# Working through antibody mutations against an AlpA family regulator

The target is an AlpA family phage regulatory protein from Gammaproteobacteria: MSSLSEMAKRLGVSRMTLSHYANGTRGMGNFPKPVAGVLSGSVLYAWHEVADWLYQQNKISQPDYDVAKAAGAF

The starting binder is an antibody Fv: VH: EVQLVQSGAEVKKPGSSVKVSCKASGYTFTDSVMHWVRQAPGQGLEWIGEINPKIGNSNYNQKFKDRATLTVDKSTSTAYMELSSLRSEDTAVYYCARGRFISALQTVLDIWGQGTLVTVSS VL: DIQMTQSPSSVSASVGDRVTITCKASQGIDDELAWYQQKPGKSPKLLIYAGNNLASGVPSRFSDSGSGTDFTLTISSLQPEDFATYFCQQIFNLPWTFGGGTKVEIK

Computed backbone of the complex, before any changes:
Amino acid sequence: MSSLSEMAKRLGVSRMTLSHYANGTRGMGNFPKPVAGVLSGSVLYAWHEVADWLYQQNKISQPDYDVAKAAGAF
Amino acid sequence: EVQLVQSGAEVKKPGSSVKVSCKASGYTFTDSVMHWVRQAPGQGLEWIGEINPKIGNSNYNQKFKDRATLTVDKSTSTAYMELSSLRSEDTAVYYCARGRFISALQTVLDIWGQGTLVTVSS
Amino acid sequence: DIQMTQSPSSVSASVGDRVTITCKASQGIDDELAWYQQKPGKSPKLLIYAGNNLASGVPSRFSDSGSGTDFTLTISSLQPEDFATYFCQQIFNLPWTFGGGTKVEIK
């Protein structure tokens, strides 16, 4: 499970850049929903779901997607 | 050396279709999104759409979604753009361009084909 | 759609001149803009992208500034090979859109 900040760090982009996709300002809609049971005010996502969605939007490269897919359930 | 080589110029009648090819070499074809852009004579650039060659996902400019079809042949590293129901306003140079990721979430058109002139006249 | 308004439409200049071209986006696009050069009869060539990053082989006399909605391409000392048409492109959201172009001509 990952925060927007953690996922942005993995992608090498600012949190604000990624948040535009999460809030619907960018992309074709249907950004993955947060995981239920968020604690301490942190909003958490399933990294593989976000990586899949970005790939389907043509927003990450094939090598980066392959790395994300190979990383398993971390 | 990265190259995109397009098919030759075409003269078409209104109402017909055209299919432009774009053969890629010098890079892994399925690693980058292929874009199509046109330029009417003396005019600016207009994005038609893009296709992911690995999975075939396409995004179209709404203006073209009913007439444009983007496809690829992975075995020949070739992308295709087909535009149907041609009108005189479709007279333009059609370019393929490789989308290169400069970072995650950011793409630029770093390599362009030489262009294919499509002339639509009766 | 994000509209890109480019000005001026043309500029006459001499070798050695400083040339400035502006591009305005109809909404905020952060720094997500690219600039292309096109010579007559040729395809566009990438010059600069996102935050003043020069494409490979582009001389340092080309620079970009701005963020949000207002962007500027500057050629600090115009050379004979720089007479061309320049386009901006937003890389923020689909559909990708381009400015109308600025033709840089010899005076």

The prefixes H: and L: mark the binder's heavy and light chains, and target residues have no prefix. Numbering is sequential along each chain.

The heavy chain meets the target's Y55 to D64 stretch and a hydrophobic patch around L11 and V13, while the light chain faces H20, T25 and R26. All structures and binding outcomes here are computed, not measured. Each design is compared with the parent sequence, meaning the best so far.

## 1. H:N52K + H:F101L

Problem: H:N52 hydrogen-bonds to Y55, and H:F101 lies along N58 to S61. What happens with lysine and leucine in their places?

Solution: The design underperforms in silico. No reliable pose emerges, and neither mutation can be blamed individually.

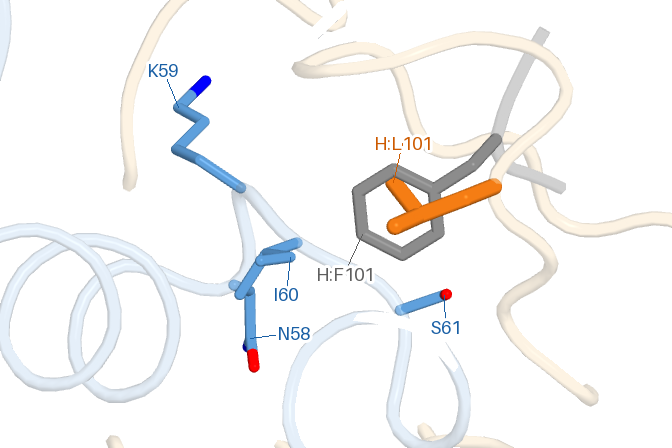
H:F101L beside N58 to S61, with the old side chain gray, the new one orange and target residues blue. Only one of the repeated predictions is pictured each time, with dashes for its possible hydrogen bonds; the text follows the consensus of the predictions, so the two can differ.

## 2. H:F101W + H:A104T

Problem: In CDR-H3, H:F101 covers N58 to S61 and H:A104 touches L11. What if both grow?

Solution: The design is about level by the score, so the parent sequence stays. H:W101 covers K59 to S61, and H:T104 hydrogen-bonds to D64 and the L11 backbone, while H:N52 loses its bond to Y55. Gains and losses may cancel.

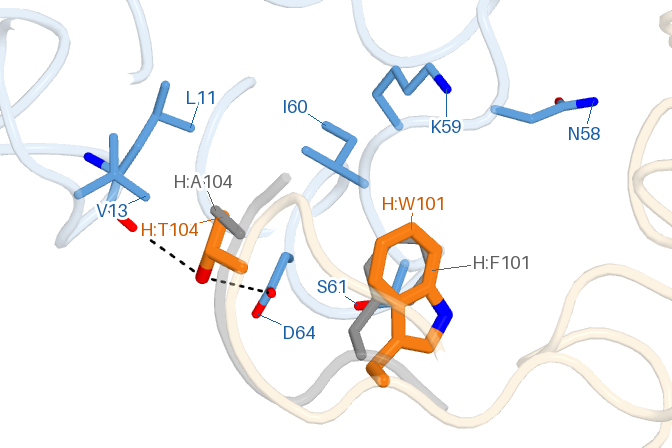
H:F101W + H:A104T with L11, V13, N58 to S61 and D64.

## 3. H:L105D

Problem: H:L105 sits against V13, Y21, L54 and K59, with a backbone hydrogen bond to K59. How does aspartate fare here?

Solution: It is far inferior by the score, and the complex cannot be modelled confidently. Burying a charge among largely hydrophobic neighbours is probably costly.

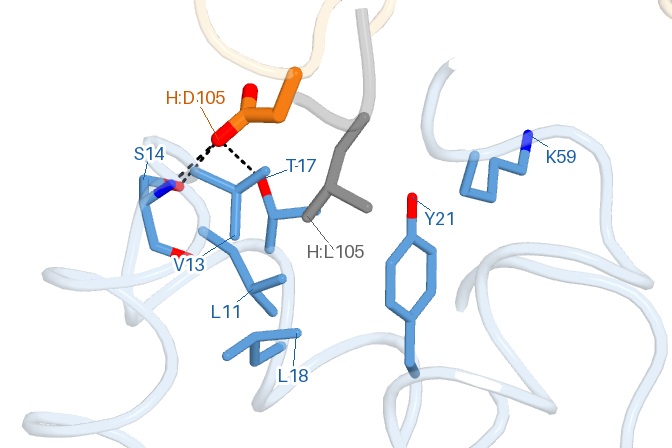
H:L105D among L11, V13, L18, Y21 and K59.

## 4. H:F101W

Problem: H:F101 rests on N58 to S61. What does tryptophan do on its own?

Solution: It outperforms the parent sequence in silico and is carried forward. The broader ring covers K59 to S61 and may seat the loops better: H:A104 gains a backbone hydrogen bond with S61, and H:N57 one with N58, although H:N52 loses its bond to Y55. This suggests that threonine cancels the benefit in design 2.

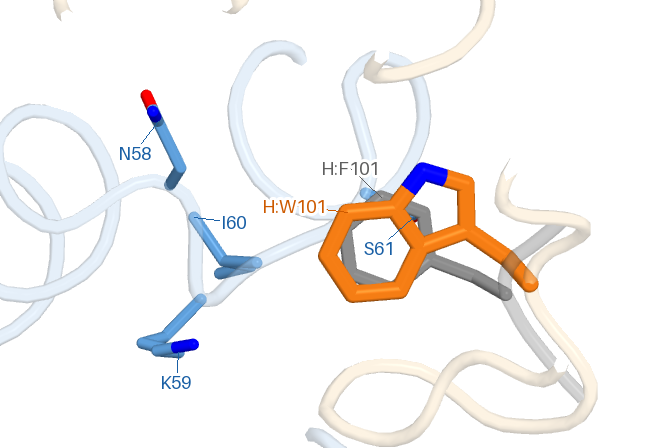
H:F101W alongside N58, K59, I60 and S61.

## 5. H:A104V

Problem: H:A104 touches L11 and D64, and its backbone bonds to that of S61. How does valine compare?

Solution: Valine is inferior by the score. It adds contact with I60 but loses the S61 bond, so the extra bulk may displace the backbone.

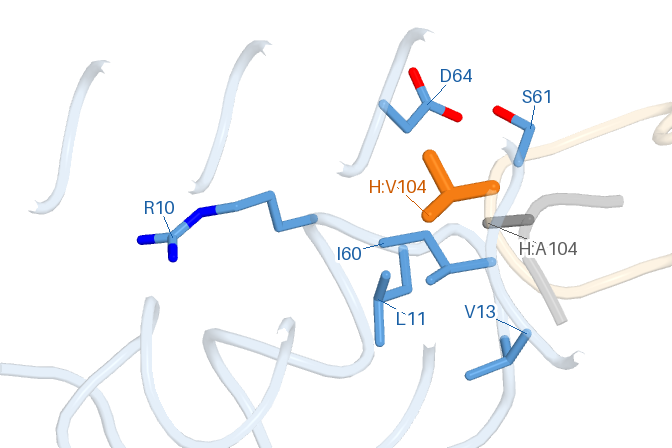
H:A104V near L11, I60, S61 and D64.

## 6. H:K54G

Problem: H:K54 in CDR-H2 leans on Q62. What follows from removing its side chain?

Solution: In silico, the design underperforms, with no dependable pose. Losing the Q62 contact or loosening the loop could be responsible.

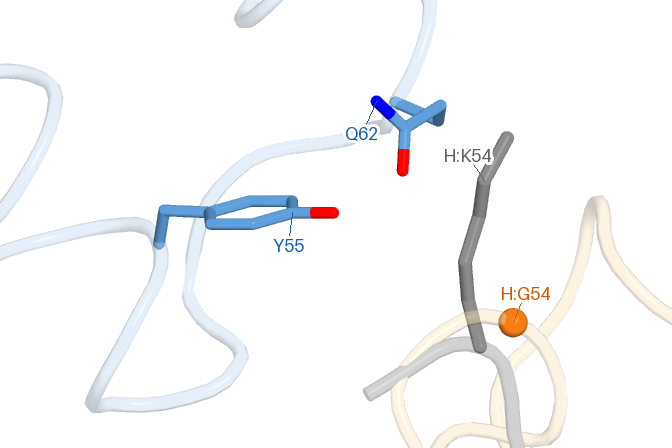
H:K54G with Y55 and Q62.

## 7. H:I55V

Problem: H:I55 lies against Y55. What difference does one carbon fewer make?

Solution: By the score, the design is inferior. Valine still reaches Y55, but H:N57 loses its hydrogen bonds to Q56. Isoleucine may help hold that neighbour in position.

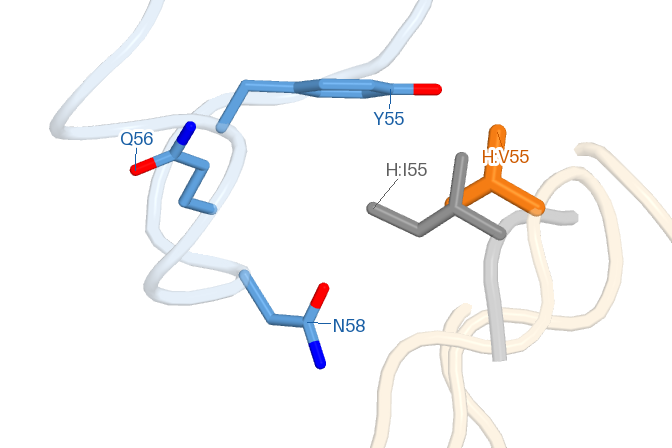
H:I55V beside Y55, Q56 and N58.

## 8. H:N59G

Problem: H:N59 hydrogen-bonds to the Q57 backbone. How does glycine do in its place?

Solution: It underperforms heavily in silico, leaving the pose uncertain. Having no side chain here probably removes support from the interface and adds flexibility.

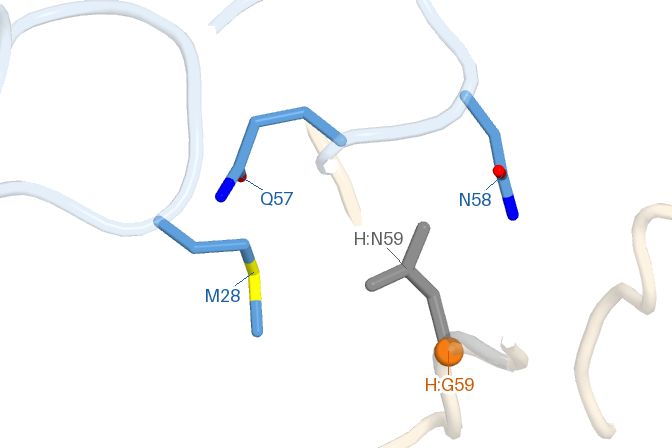
H:N59G, overlaid on the earlier design's pose, with M28, Q57 and N58.

## 9. H:L105H + L:N93H

Problem: H:L105 now contacts L11, V13, T17, L18 and I60. L:N93 touches R26 and hydrogen-bonds to the T25 and G27 backbones. What if both become histidine?

Solution: The result is far inferior by the score and has no trustworthy pose. A polar ring may suit the hydrophobic patch poorly, but the light-chain mutation could also contribute.

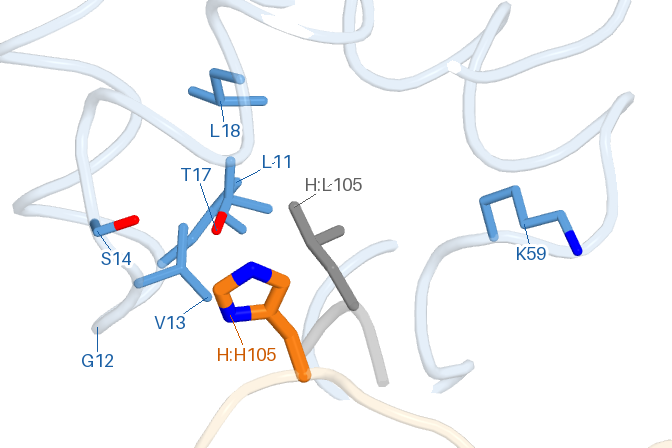
H:L105H, overlaid on the earlier design's pose, with L11, V13, T17 and L18.

## 10. H:V33L

Problem: H:V33 in CDR-H1 only grazes N58. What does leucine change?

Solution: This design is superior by the score and becomes the parent sequence. H:L33 settles against N58, its longer reach probably closing a small gap.

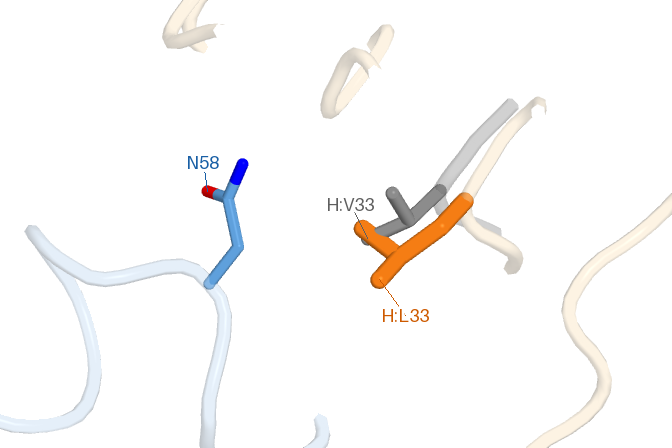
H:V33L next to N58.

## 11. H:A104T

Problem: H:A104 still touches L11 and D64 and bonds to the S61 backbone. How does threonine fare as a single mutation?

Solution: It underperforms in silico. H:T104 hydrogen-bonds to D64 and the L11 backbone, but the S61 bond goes, and H:L105 shifts from L11, T17 and L18 toward L54 and K59. The new bonds apparently do not repay that rearrangement.

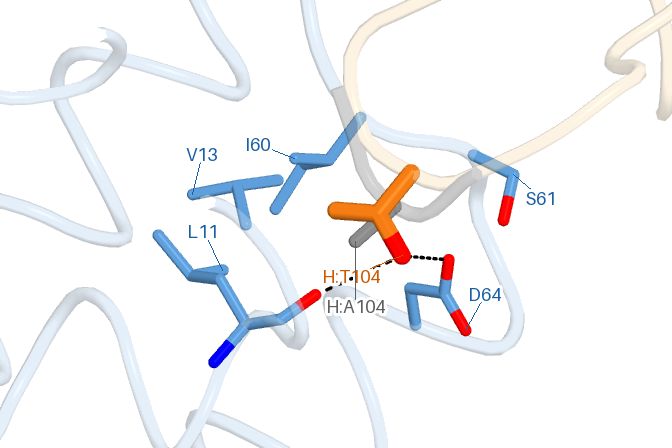
H:A104T among L11, V13, S61 and D64.

## 12. H:A104L

Problem: H:A104 sits beside L11, S61 and D64. What about a longer hydrophobic side chain?

Solution: Leucine is inferior by a wide margin in the score, and no convincing pose is found. Together with valine and threonine, it suggests there is little room here.

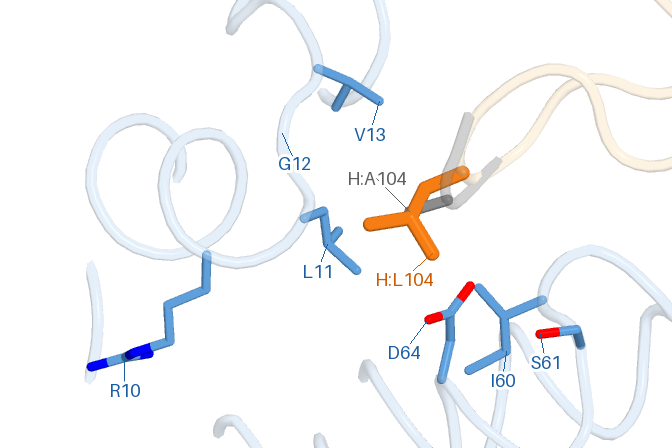
H:A104L with L11, V13, I60, S61 and D64.

## 13. H:S103I + L:L94A

Problem: H:S103 brushes V13, and L:L94 rests against K59. What comes of enlarging the first and trimming the second?

Solution: The pair greatly underperforms in silico. H:I103 only skims G12, L:A94 makes no lasting contact, and H:A104 loses its S61 bond. Either a shifted CDR-H3 or the lost K59 contact could explain it.

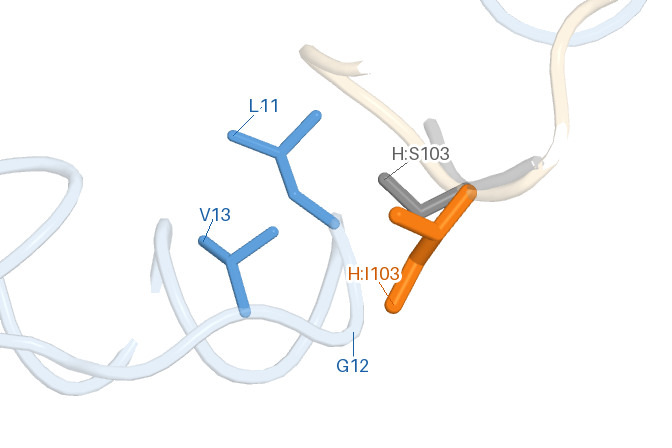
H:S103I near L11, G12 and V13.

## 14. L:E32D + L:L94D

Problem: L:E32 forms a salt bridge with R26, and L:L94 touches K59. What do two aspartates do?

Solution: The design is far superior by the score, and both mutations enter the parent sequence. L:D32 keeps the R26 bridge, while L:D94 forms a new one with K59. Matching both positive charges plausibly helps, though neither mutation is tested alone.

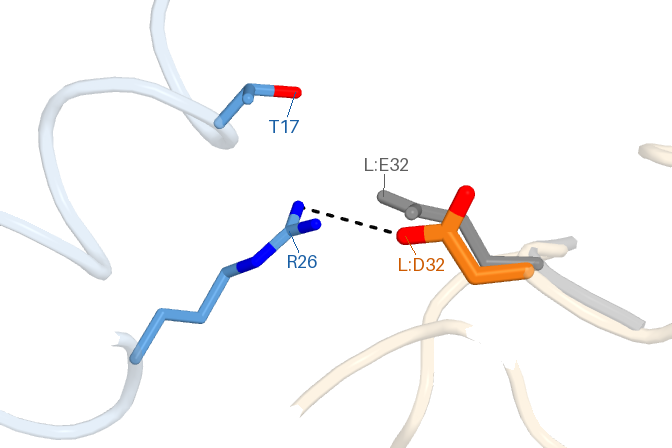
L:E32D with T17 and R26.

## 15. H:N59H + H:A104N

Problem: H:N59 bonds to the Q57 backbone, and H:A104 meets L11, S61 and D64. How do histidine and asparagine compare?

Solution: In silico, they underperform badly. H:H59 bonds to the Q56 backbone, and H:N104 to D64 and the L11 and S61 backbones. However, H:E50 loses a salt bridge with K59, and H:L105 leaves L11 and L18. Crowding at H:104 is one possible cause.

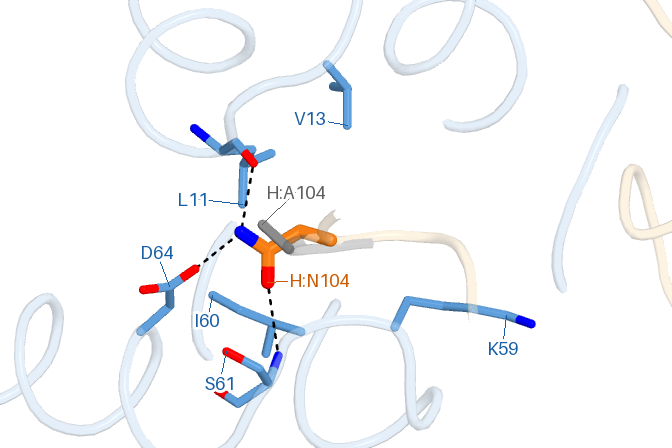
H:A104N beside L11, I60, S61 and D64.

## 16. H:N52R + H:N59F

Problem: H:N52 now scarcely reaches Y55 and N58, while H:N59 bonds to the Q57 backbone. What happens with two larger residues?

Solution: The design roughly ties in silico and is not kept. H:R52 touches Y55 and hydrogen-bonds to N58 and the I60 backbone, while H:F59 covers Q56 to N58. These contacts may offset losing the Q57 bond and the bridge from H:E50 to K59.

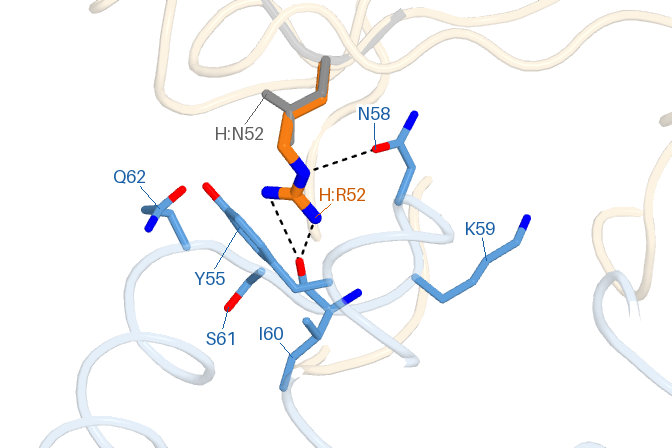
H:N52R with Y55 and N58 to Q62.

## 17. H:W101N

Problem: H:W101 spans K59, I60 and S61. What does a small polar residue do here?

Solution: Asparagine is far inferior by the score. It reaches only S61, suggesting that the ring's coverage of K59 and I60 matters.

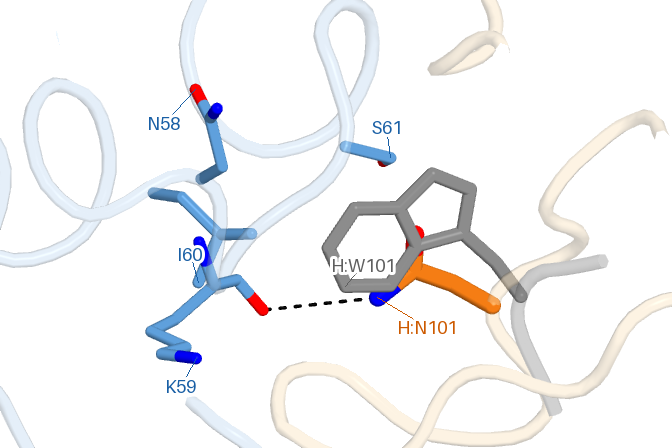
H:W101N alongside N58 to S61.

## 18. L:D30N

Problem: L:D30 hydrogen-bonds to H20. How does its neutral counterpart fare?

Solution: The mutation underperforms in silico. L:N30 makes only glancing contact with H20 and R26. The carboxylate is probably the better hydrogen-bond acceptor, and its charge may suit nearby R26.

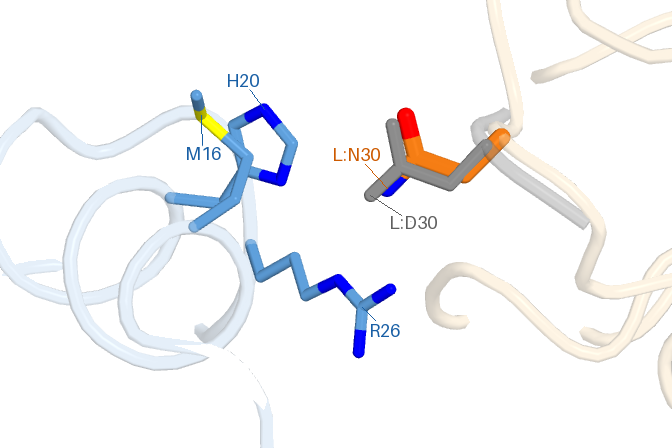
L:D30N near M16, H20 and R26.

## What this target wants

Design 14 is best overall, carrying H:V33L + H:F101W + L:E32D + L:L94D. It far outperforms the start in silico, and its interface is predicted with confidence.

Its sequence is: VH: EVQLVQSGAEVKKPGSSVKVSCKASGYTFTDSLMHWVRQAPGQGLEWIGEINPKIGNSNYNQKFKDRATLTVDKSTSTAYMELSSLRSEDTAVYYCARGRWISALQTVLDIWGQGTLVTVSS VL: DIQMTQSPSSVSASVGDRVTITCKASQGIDDDLAWYQQKPGKSPKLLIYAGNNLASGVPSRFSDSGSGTDFTLTISSLQPEDFATYFCQQIFNDPWTFGGGTKVEIK

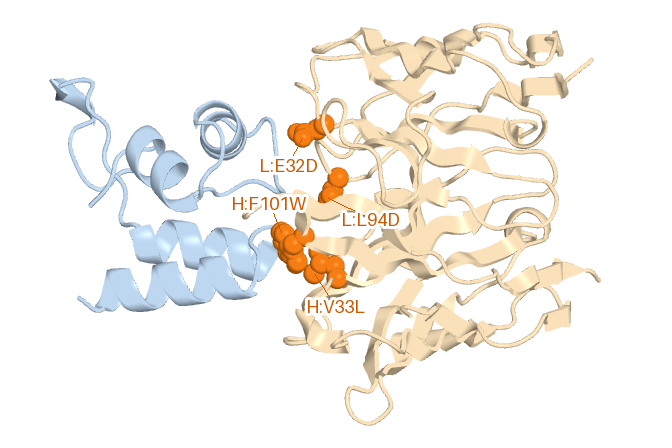
The final complex, with the target pale blue, the binder pale orange and side chains that differ from the start as orange spheres.

In CDR-H3, the predictions favor a broad aromatic ring at H:101 over K59 to S61, a small alanine at H:104, and leucine at H:105 in the hydrophobic patch. Nearby, they favor leucine at H:33 against N58, lysine at H:54 against Q62 and isoleucine at H:55 against Y55, with H:N57 and H:N59 hydrogen-bonding along Q56 to N58.

Acidic partners complete the preferred interface: L:D30 for H20, L:D32 for R26, and both L:D94 and H:E50 for K59. L:F92 and L:N93 hold the T25 to G27 loop.

The predictions argue against extra bulk at H:104, a negative charge at H:105, a small side chain at H:101, glycine at H:54 or H:59, and neutralizing L:D30. They also discourage adding hydrogen bonds at the expense of the existing fit of CDR-H3.